# Antibody Fv variants against a Clostridiaceae copper ion binding protein

The target was a copper ion binding protein from Clostridiaceae.

Target sequence: MKKMIVIEGMSCNHCTGRVERALSELDGVVVESVSVDKKNAVIKLEKEIDESVIRQTVDDAGYDVMEIREI

Starting Fv, numbered sequentially along each chain: VH: QVELVQSGAEVKKPGESLKISCKGSGYTFTSSNIGWVRQAPGKGLEWMGIIRVKNGRIRYSPSFQGQVTISADKSISTAYLQWSSLKASDTAMYYCATAGGRPSYFAYWGQGTLVTVSS VL: DIALTQPASVSGSPGQSITISCTGTSSDIGPLYDVSWYQQHPGKAPKLMIEDDDWRPSGVSNRFSGSKSGNTASLTISGLQAEDEADYYCSSFIYSLARLVFGGGTKLTVL

Folding the sequences together gives this model.
Amino acid sequence: MKKMIVIEGMSCNHCTGRVERALSELDGVVVESVSVDKKNAVIKLEKEIDESVIRQTVDDAGYDVMEIREI
Amino acid sequence: QVELVQSGAEVKKPGESLKISCKGSGYTFTSSNIGWVRQAPGKGLEWMGIIRVKNGRIRYSPSFQGQVTISADKSISTAYLQWSSLKASDTAMYYCATAGGRPSYFAYWGQGTLVTVSS
Amino acid sequence: DIALTQPASVSGSPGQSITISCTGTSSDIGPLYDVSWYQQHPGKAPKLMIEDDDWRPSGVSNRFSGSKSGNTASLTISGLQAEDEADYYCSSFIYSLARLVFGGGTKLTVL
């Protein structure tokens, strides 16, 4: 139900807002946190979503997904 | 320091092909997004599309999808914009631009390449 | 169609303040995100003046400020100077479409 997305390329406070905005556009995704210091985002899934869609969304915002894990 | 240097002005006829270039220096080109922006004479700026050099992913504006090809060559730090068959309506100034790894704005701009397409 | 609407022209006298607006259509845009502003003098490439709605890049005068509310962004230029006479463009990034859109541009005349 929850996933942690490990993200590289978030170097400033504005990066968290961009990643949050991008992920929030996905239907069924609730963004719980985005952290520069932890280099991750935590999302809650209300629908099944292909991980490739999550990866493309973060990539399209200009950041790299290193790992996606369930938590 | 960050510099984008574009190929020189082109004078072409309708139906001819063309490939213009944008060479980046002073930063890590392979980590960048390179966008292309058209400006027809006396008109505004139009976003044509963008390439994420690291992975080769391209996004086109709907107005330009199928009309041009965006590409990059990492080995020579160069992005390209290409037409297979030019039209007179392709007459414009073409800029390449980047903000490094961000696709959402352009901090650095090339000098522009003027393309003139006339009979 | 996705569009950002700017006034075609604005004018002001030296020393005054002016504001240029940038408004998104309601279709696929919604609230504006990652608004940027560009200054373009005749025959020159655009120059980034504001990024990320209100962030001023190094080397840009503090006379330039950006703000945003909902689907409308504004560029304010205080203490107008002759060299501020130029074309100004806004842009926004549409996350649902992974596309950048420019406004139609505004010609600023300093009288």
């Amino acid at each position: 139900m929850k996933k942690m997305i490990v993200i590289e390329g978030m170097s400033c406070n504005h990066c968290t807002g961009r990643v949050e905005r991008a992920l929030s556009e996905l239907d069924g995704v609730v963004v719980e946190s985005v952290s520069v210091d932890k280099k991750n985002a935590v999302i809650k899934l209300e629908k099944e979503i292909d991980e490739s869609v999550i990866r493309q969304t973060v990539d399209d915002a200009g950041y790299d997904v290193m790992e996606i894990r369930e938590i | 320091q960050v510099e984008l240097v574009q190929s020189g002005a082109e004078v072409k006829k309708p139906g001819e092909s063309l490939k213009i270039s944008c060479k980046g220096s002073g930063y890590t080109f392979t980590s960048s997004n390179i966008g292309w922006v058209r400006q027809a004479p006396g008109k505004g700026l139009e976003w044509m599309g963008i390439i994420r050099v690291k992975n080769g992913r391209i996004r086109y504006s709907p107005s330009f999808q199928g009309q041009v090809t965006i590409s990059a060559d990492k080995s020579i730090s160069t992005a390209y914009l290409q037409w297979s068959s030019l039209k007179a309506s392709d007459t414009a100034m073409y800029y390449c631009a980047t903000a490094g790894g961000r696709p959402s704005y352009f901090a650095y701009w090339g000098q522009g390449t003027l393309v003139t397409v006339s009979s | 169609d996705i569009a950002l609407t700017q006034p075609a022209s604005v004018s002001g006298s030296p020393g005054q303040s002016i504001t240029i607006s940038c408004t998104g259509t309601s279709s696929d845009i919604g609230p504006l995100y990652d608004v940027s502003w560009y200054q373009q003098h005749p025959g020159k490439a655009p120059k980034l003046m504001i990024e990320d709605d209100d962030w001023r890049p190094s080397g840009v005068s503090n006379r330039f400020s950006g703000s945003k509310s909902g689907n409308t962004a504004s560029l304010t230029i205080s203490g107008l100077q002759a060299e501020d006479e130029a074309d100004y463009y806004c842009s926004s990034f549409i996350y649902s479409l992974a596309r950048l859109v420019f406004g139609g541009g505004t010609k600023l005349t300093v009288l």

All structures and binding outcomes here were predicted by computation, and none was measured in an assay.

## Variant 1

Heavy K54Y, in CDR-H2, ranked worse than the starting design. The lysine had rested against target D64 and formed a salt bridge with it. The variant could not be placed reliably on the target, but losing that charge pair was a plausible cause.

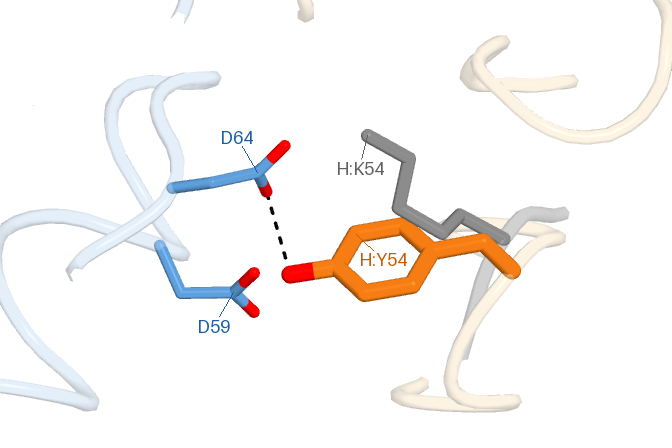
Heavy K54Y near target D59 and D64, with the old side chain gray, the new one orange and target residues blue. In every panel, a dashed line is a polar contact in that particular model; some don't hold up in repeat predictions, and the text doesn't count them.

## Variant 2

Heavy Y105G with light D52Y/S96T was predicted to be harmful. Light D52, in CDR-L2, had hydrogen-bonded to target H14 and paired with target R18. Heavy Y105 had only grazed that arginine, while light S96 lay against target E25. Removing the aspartate may have mattered, but the new pose was uncertain and the effects could not be separated.

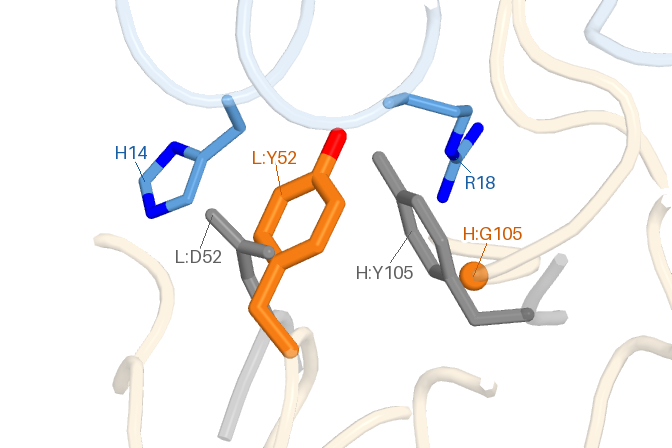
Light D52Y and heavy Y105G with target H14 and R18.

## Variant 3

Heavy R52Y, in CDR-H2, gave a poorer predicted binder. The arginine had bridged target D59 and D64 while hydrogen-bonding to the backbone of target G62 and Y63. No dependable pose emerged, but a neutral phenol seemed unlikely to replace a charged group that donates hydrogen bonds in several directions.

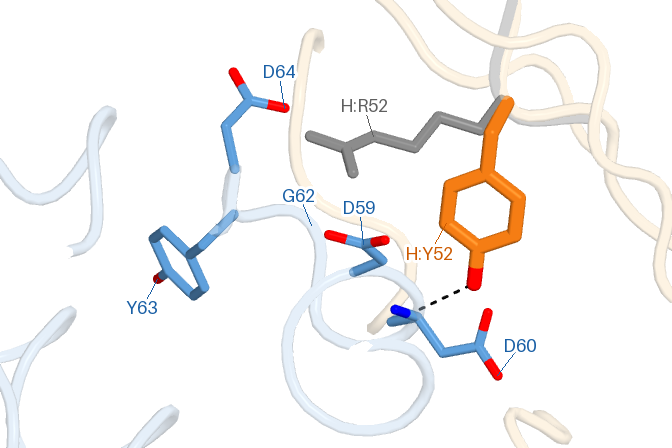
Heavy R52Y among target D59, D60, G62, Y63 and D64.

## Variant 4

Light A98N, in CDR-L3, was predicted to be damaging. The alanine had sat against target D60, where a larger, polar amide may have fitted poorly. The modelled complex was too uncertain to confirm this.

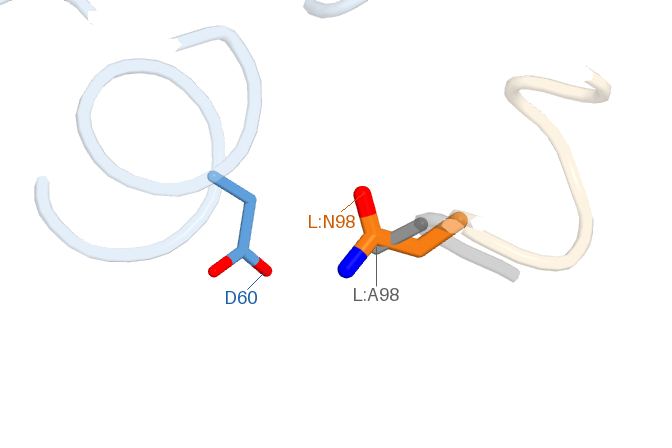
Light A98N beside target D60.

## Variant 5

Heavy K54Y/R59H/P103M ranked worse. In CDR-H2, heavy K54 and R59 had formed salt bridges with target D64 and D60 respectively, while P103 in CDR-H3 met target A61. Reduced positive charge facing the acidic patch was a reasonable explanation, although the new contacts could not be established.

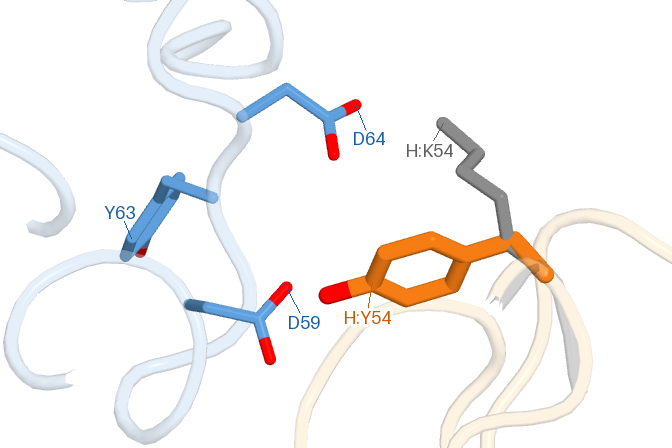
Heavy K54Y, laid onto the earlier design's pose, with target D59, Y63 and D64.

## Variant 6

Light Y95E, in CDR-L3, was predicted to be harmful. The tyrosine had lain across the helical target residues R18, R21, A22 and A61. Glutamate gave no trustworthy pose, and the result suggested that a negative charge near the arginines could not make up for the ring's broad packing surface.

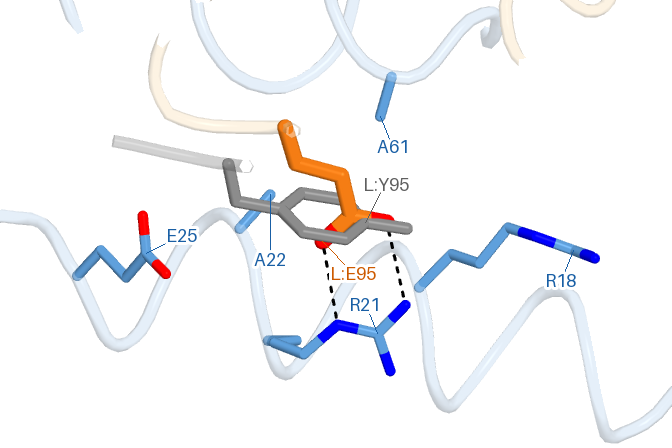
Light Y95E with target R18, R21, A22, E25 and A61.

## Variant 7

Combining heavy P103H with light Y33K/Y95D produced a poorer predicted binder. The substitutions removed the proline against target A61 and the light Y95 ring, and put a positive charge where light Y33 had hydrogen-bonded to target R21. Any of these could have contributed, and the binding geometry remained unresolved.

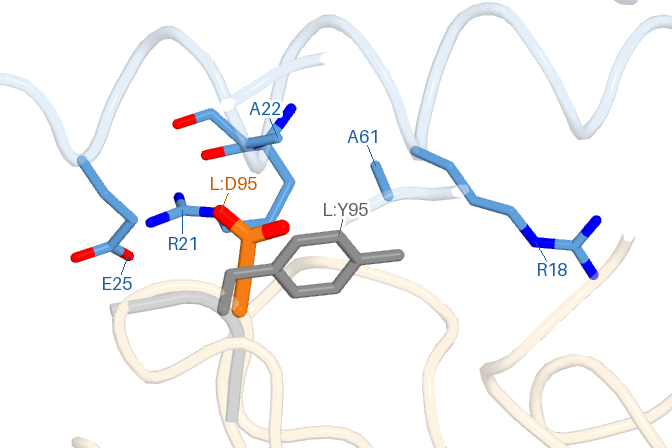
Light Y95D, superimposed on the earlier design's pose, with target R18, R21, A22, E25 and A61.

## Variant 8

Light Y33G, in CDR-L1, was predicted to be tolerated, ranking about level with the start. The tyrosine's packing and hydrogen bond with target R21 gave way to marginal contact, which suggested that they contributed little overall. The starting sequence remained the working design.

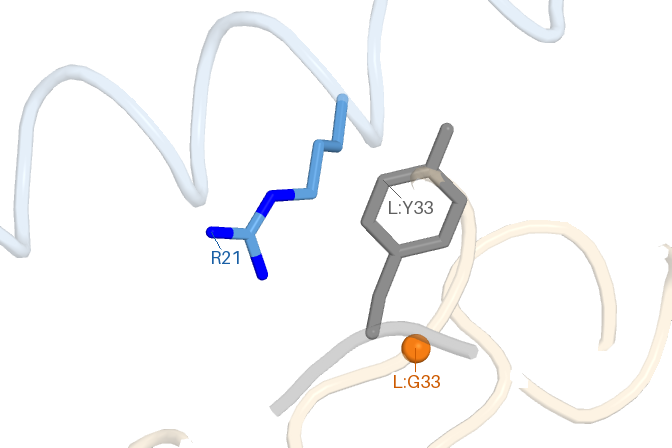
Light Y33G beside target R21.

## Variant 9

Heavy R102T with light E51I/S96R was predicted to be advantageous and became the working design. Heavy R102, in CDR-H3, had packed against and hydrogen-bonded to target Y63, but held its positive charge close to target R18. Threonine only brushed target R18 and A61. Nearby, heavy S104 gained a hydrogen bond to target R18, and heavy R52 gained packing against target Y63.

Light position 51, in the framework, had no consistent target contact before or after, and light R96 touched target E25 less than serine had. Relief of charge repulsion was a plausible reason for the gain, but no substitution was tested alone.

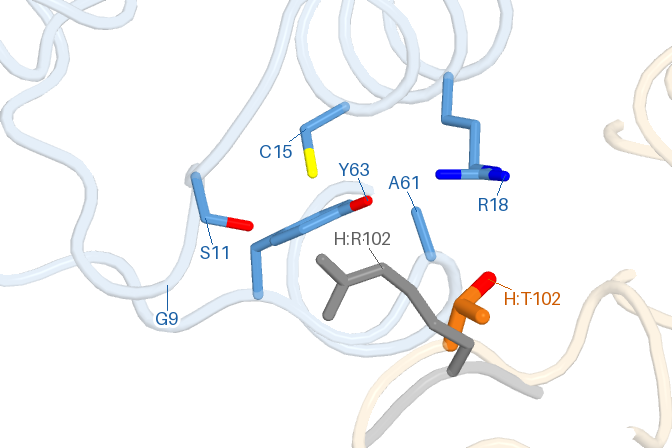
Heavy R102T with target G9, S11, C15, R18, A61 and Y63.

## Variant 10

Heavy R52I with light D52Y/W55Y ranked far worse than the new working design. Isoleucine could not reproduce the arginine's salt bridges to target D59 and D64 or its bonds to the target backbone. The light substitutions removed an acidic partner of target R18 and changed the ring against target H14. No reliable pose was obtained, and disrupting both charged regions together probably contributed.

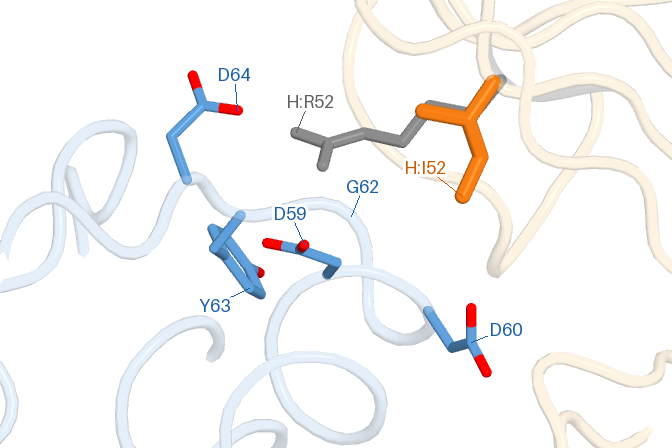
Heavy R52I among target D59, D60, G62, Y63 and D64.

## Variant 11

Heavy G101R, in CDR-H3, made a better predicted binder and was carried forward. Glycine had scarcely reached target G62. Arginine lay along the target loop residues G9, G62 and Y63, hydrogen-bonded to the G62 backbone and formed a salt bridge with target D64. Its length and charge appeared to suit a surface where glycines leave the backbone accessible beside an acid.

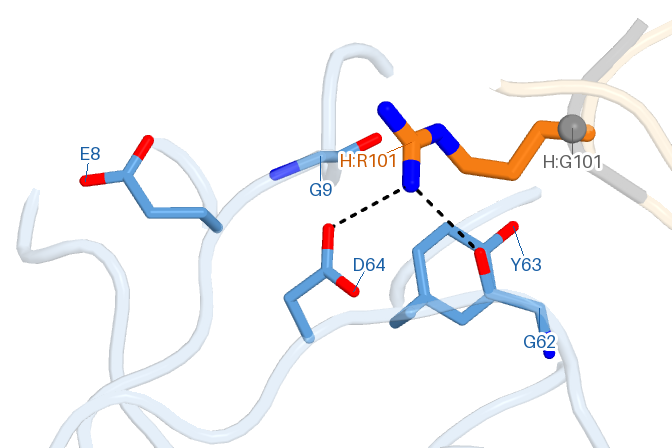
Heavy G101R with target E8, G9, G62, Y63 and D64.

## Variant 12

Heavy R59N/R101F with light Y95Q was predicted to be severely damaging. It removed the arginines paired with target D60 and D64, along with the ring covering target R18, R21 and A22. The combined loss of charge and packing was a likely cause, though the variant's placement was too doubtful to interpret.

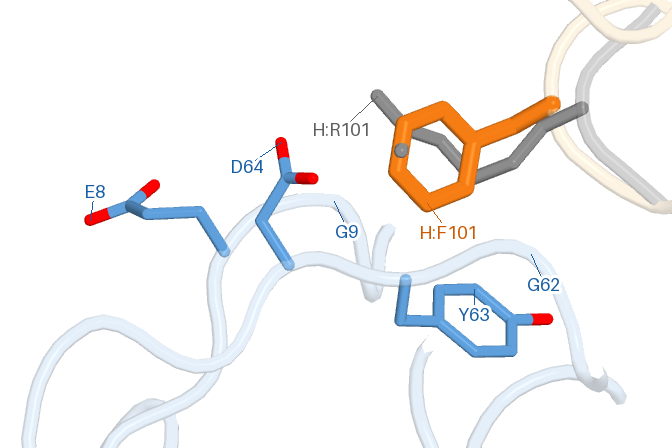
Heavy R101F near target E8, G9, G62, Y63 and D64.

## Variant 13

Heavy R57S/R101P/T102L ranked worse. Serine kept only faint contact where heavy R57 had bonded to target Q56, D59 and D60. Proline reduced the heavy R101 network to a glancing touch on target G62. Leucine gained packing against target Y63, apparently too little to offset the lost salt bridges and hydrogen bonds.

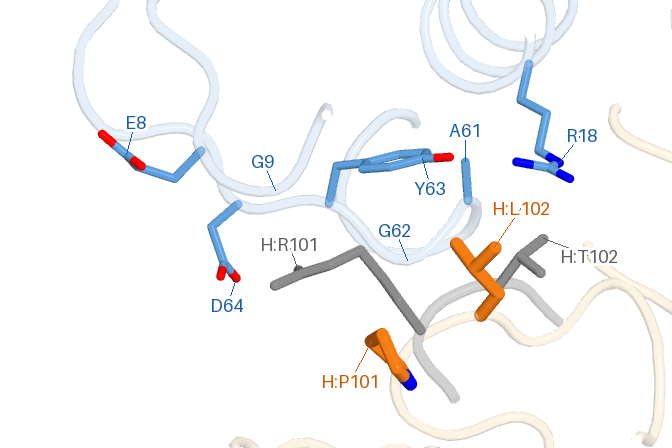
Heavy R101P/T102L with target E8, G9, R18, A61, G62, Y63 and D64.

## Variant 14

Light Y95F was a poorer predicted binder than the working design. Phenylalanine covered target R18, R21 and A22 just as tyrosine had, so the contacts did not explain the drop. The hydroxyl may simply have suited these polar surroundings better.

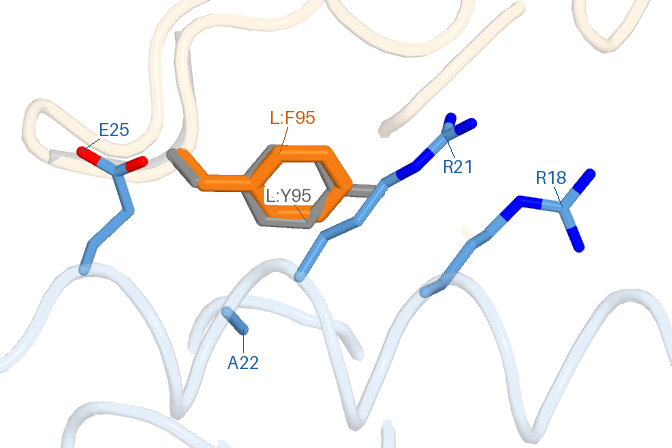
Light Y95F against target R18, R21, A22 and E25.

## Variant 15

Heavy R57Y, in CDR-H2, was predicted to be very harmful. Tyrosine preserved the packing against target Q56, but lost the hydrogen bond to it and the salt bridges to target D59 and D60. So large an effect from one substitution suggested that this acidic helix needed charge and hydrogen bonding more than surface coverage.

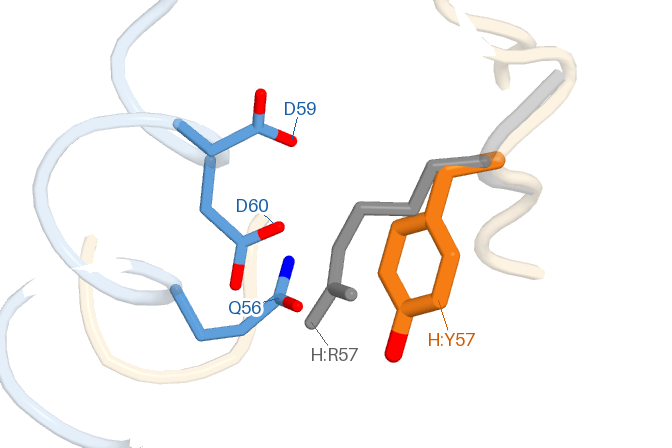
Heavy R57Y beside target Q56, D59 and D60.

## Variant 16

The charge reversal light D52K ranked worse. Lysine still leaned on target H14, but the hydrogen bond to that residue and the salt bridge with target R18 disappeared. A salt bridge between light D34 and target R21 was also lost. A positive side chain was probably a poor match for this basic face.

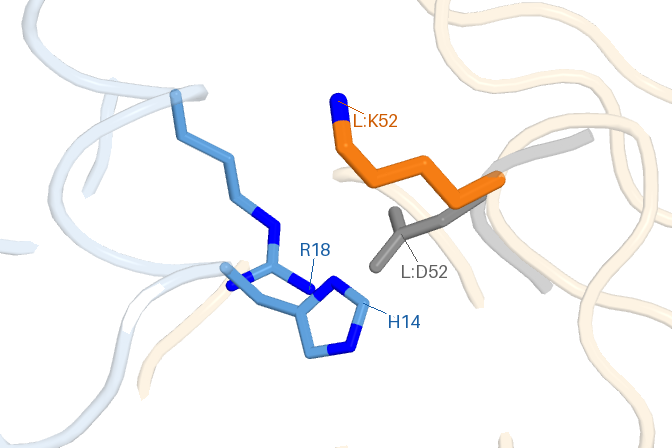
Light D52K with target H14 and R18.

## Variant 17

Light W55E, in CDR-L2, was predicted to be helpful and joined the working design. Tryptophan had packed against target H14, whereas glutamate hydrogen-bonded to it. The gain came despite loss of the salt bridge between light D34 and target R21, suggesting that an acidic, polar partner suited the histidine better than a bulky ring.

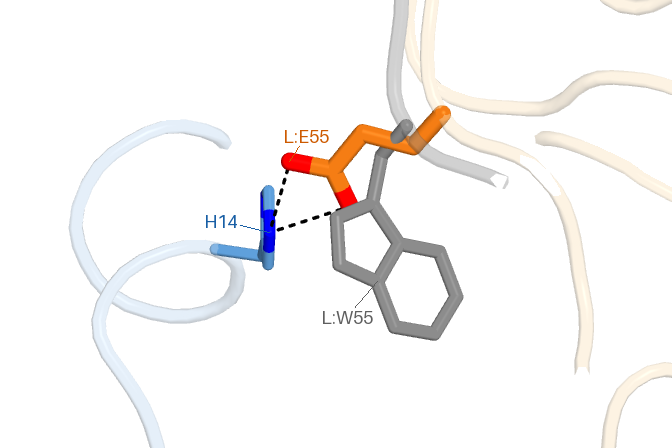
Light W55E beside target H14.

## Variant 18

Heavy R52F with light E55L/Y95Q ranked far worse. The replaced residues had supplied the network around target D59 and D64, a hydrogen bond to target H14, and packing across target R18, R21, A22 and E25. The prediction settled on no credible arrangement, plausibly because separate parts of the interface were weakened at once.

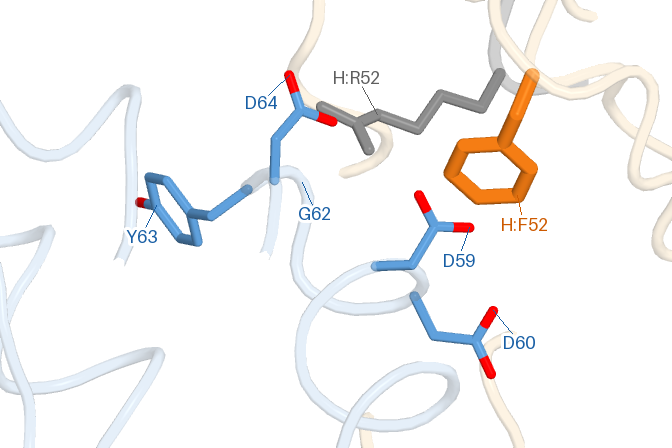
Heavy R52F among target D59, D60, G62, Y63 and D64.

## The final design and what the target favored

The best design was variant 17, carrying heavy G101R/R102T and light E51I/W55E/S96R. It ranked far better than the start, and its interface was predicted with confidence.

Final Fv: VH: QVELVQSGAEVKKPGESLKISCKGSGYTFTSSNIGWVRQAPGKGLEWMGIIRVKNGRIRYSPSFQGQVTISADKSISTAYLQWSSLKASDTAMYYCATAGRTPSYFAYWGQGTLVTVSS VL: DIALTQPASVSGSPGQSITISCTGTSSDIGPLYDVSWYQQHPGKAPKLMIIDDDERPSGVSNRFSGSKSGNTASLTISGLQAEDEADYYCSSFIYRLARLVFGGGTKLTVL

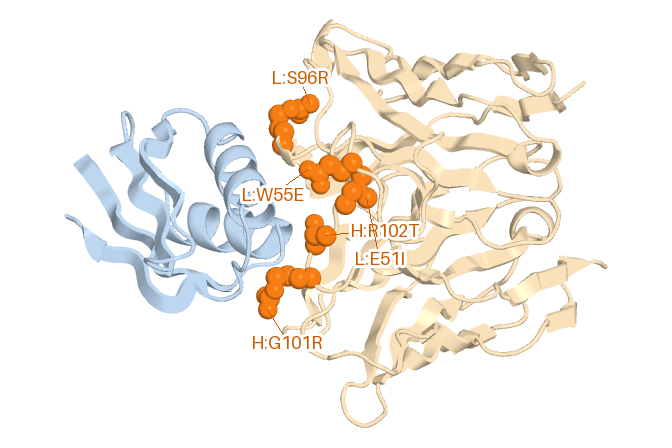
The whole final complex, with the target pale blue, the binder pale orange and side chains that differ from the start as orange spheres.

The predictions favored positive heavy-chain residues facing target D59, D60 and D64. Single substitutions supported arginine at heavy 52, 57 and 101 and lysine at heavy 54, with R52 and R101 also bonding to the target's loop backbone. Heavy R59 added a salt bridge but was changed only in combinations.

Along the target helix bearing H14, R18 and R21, the predictions favored acids at light 52 and 55 and tyrosine at light 95, where even phenylalanine fell short. Neutral heavy T102 rested against target R18 in the final model, though its benefit was never isolated. Alanine was preferred to asparagine at light 98, while the light Y33 ring appeared dispensable.

The predictions argued against trading the CDR-H2 charges for aromatic rings, replacing light Y95 with an acid, or placing positive charge close to target R18.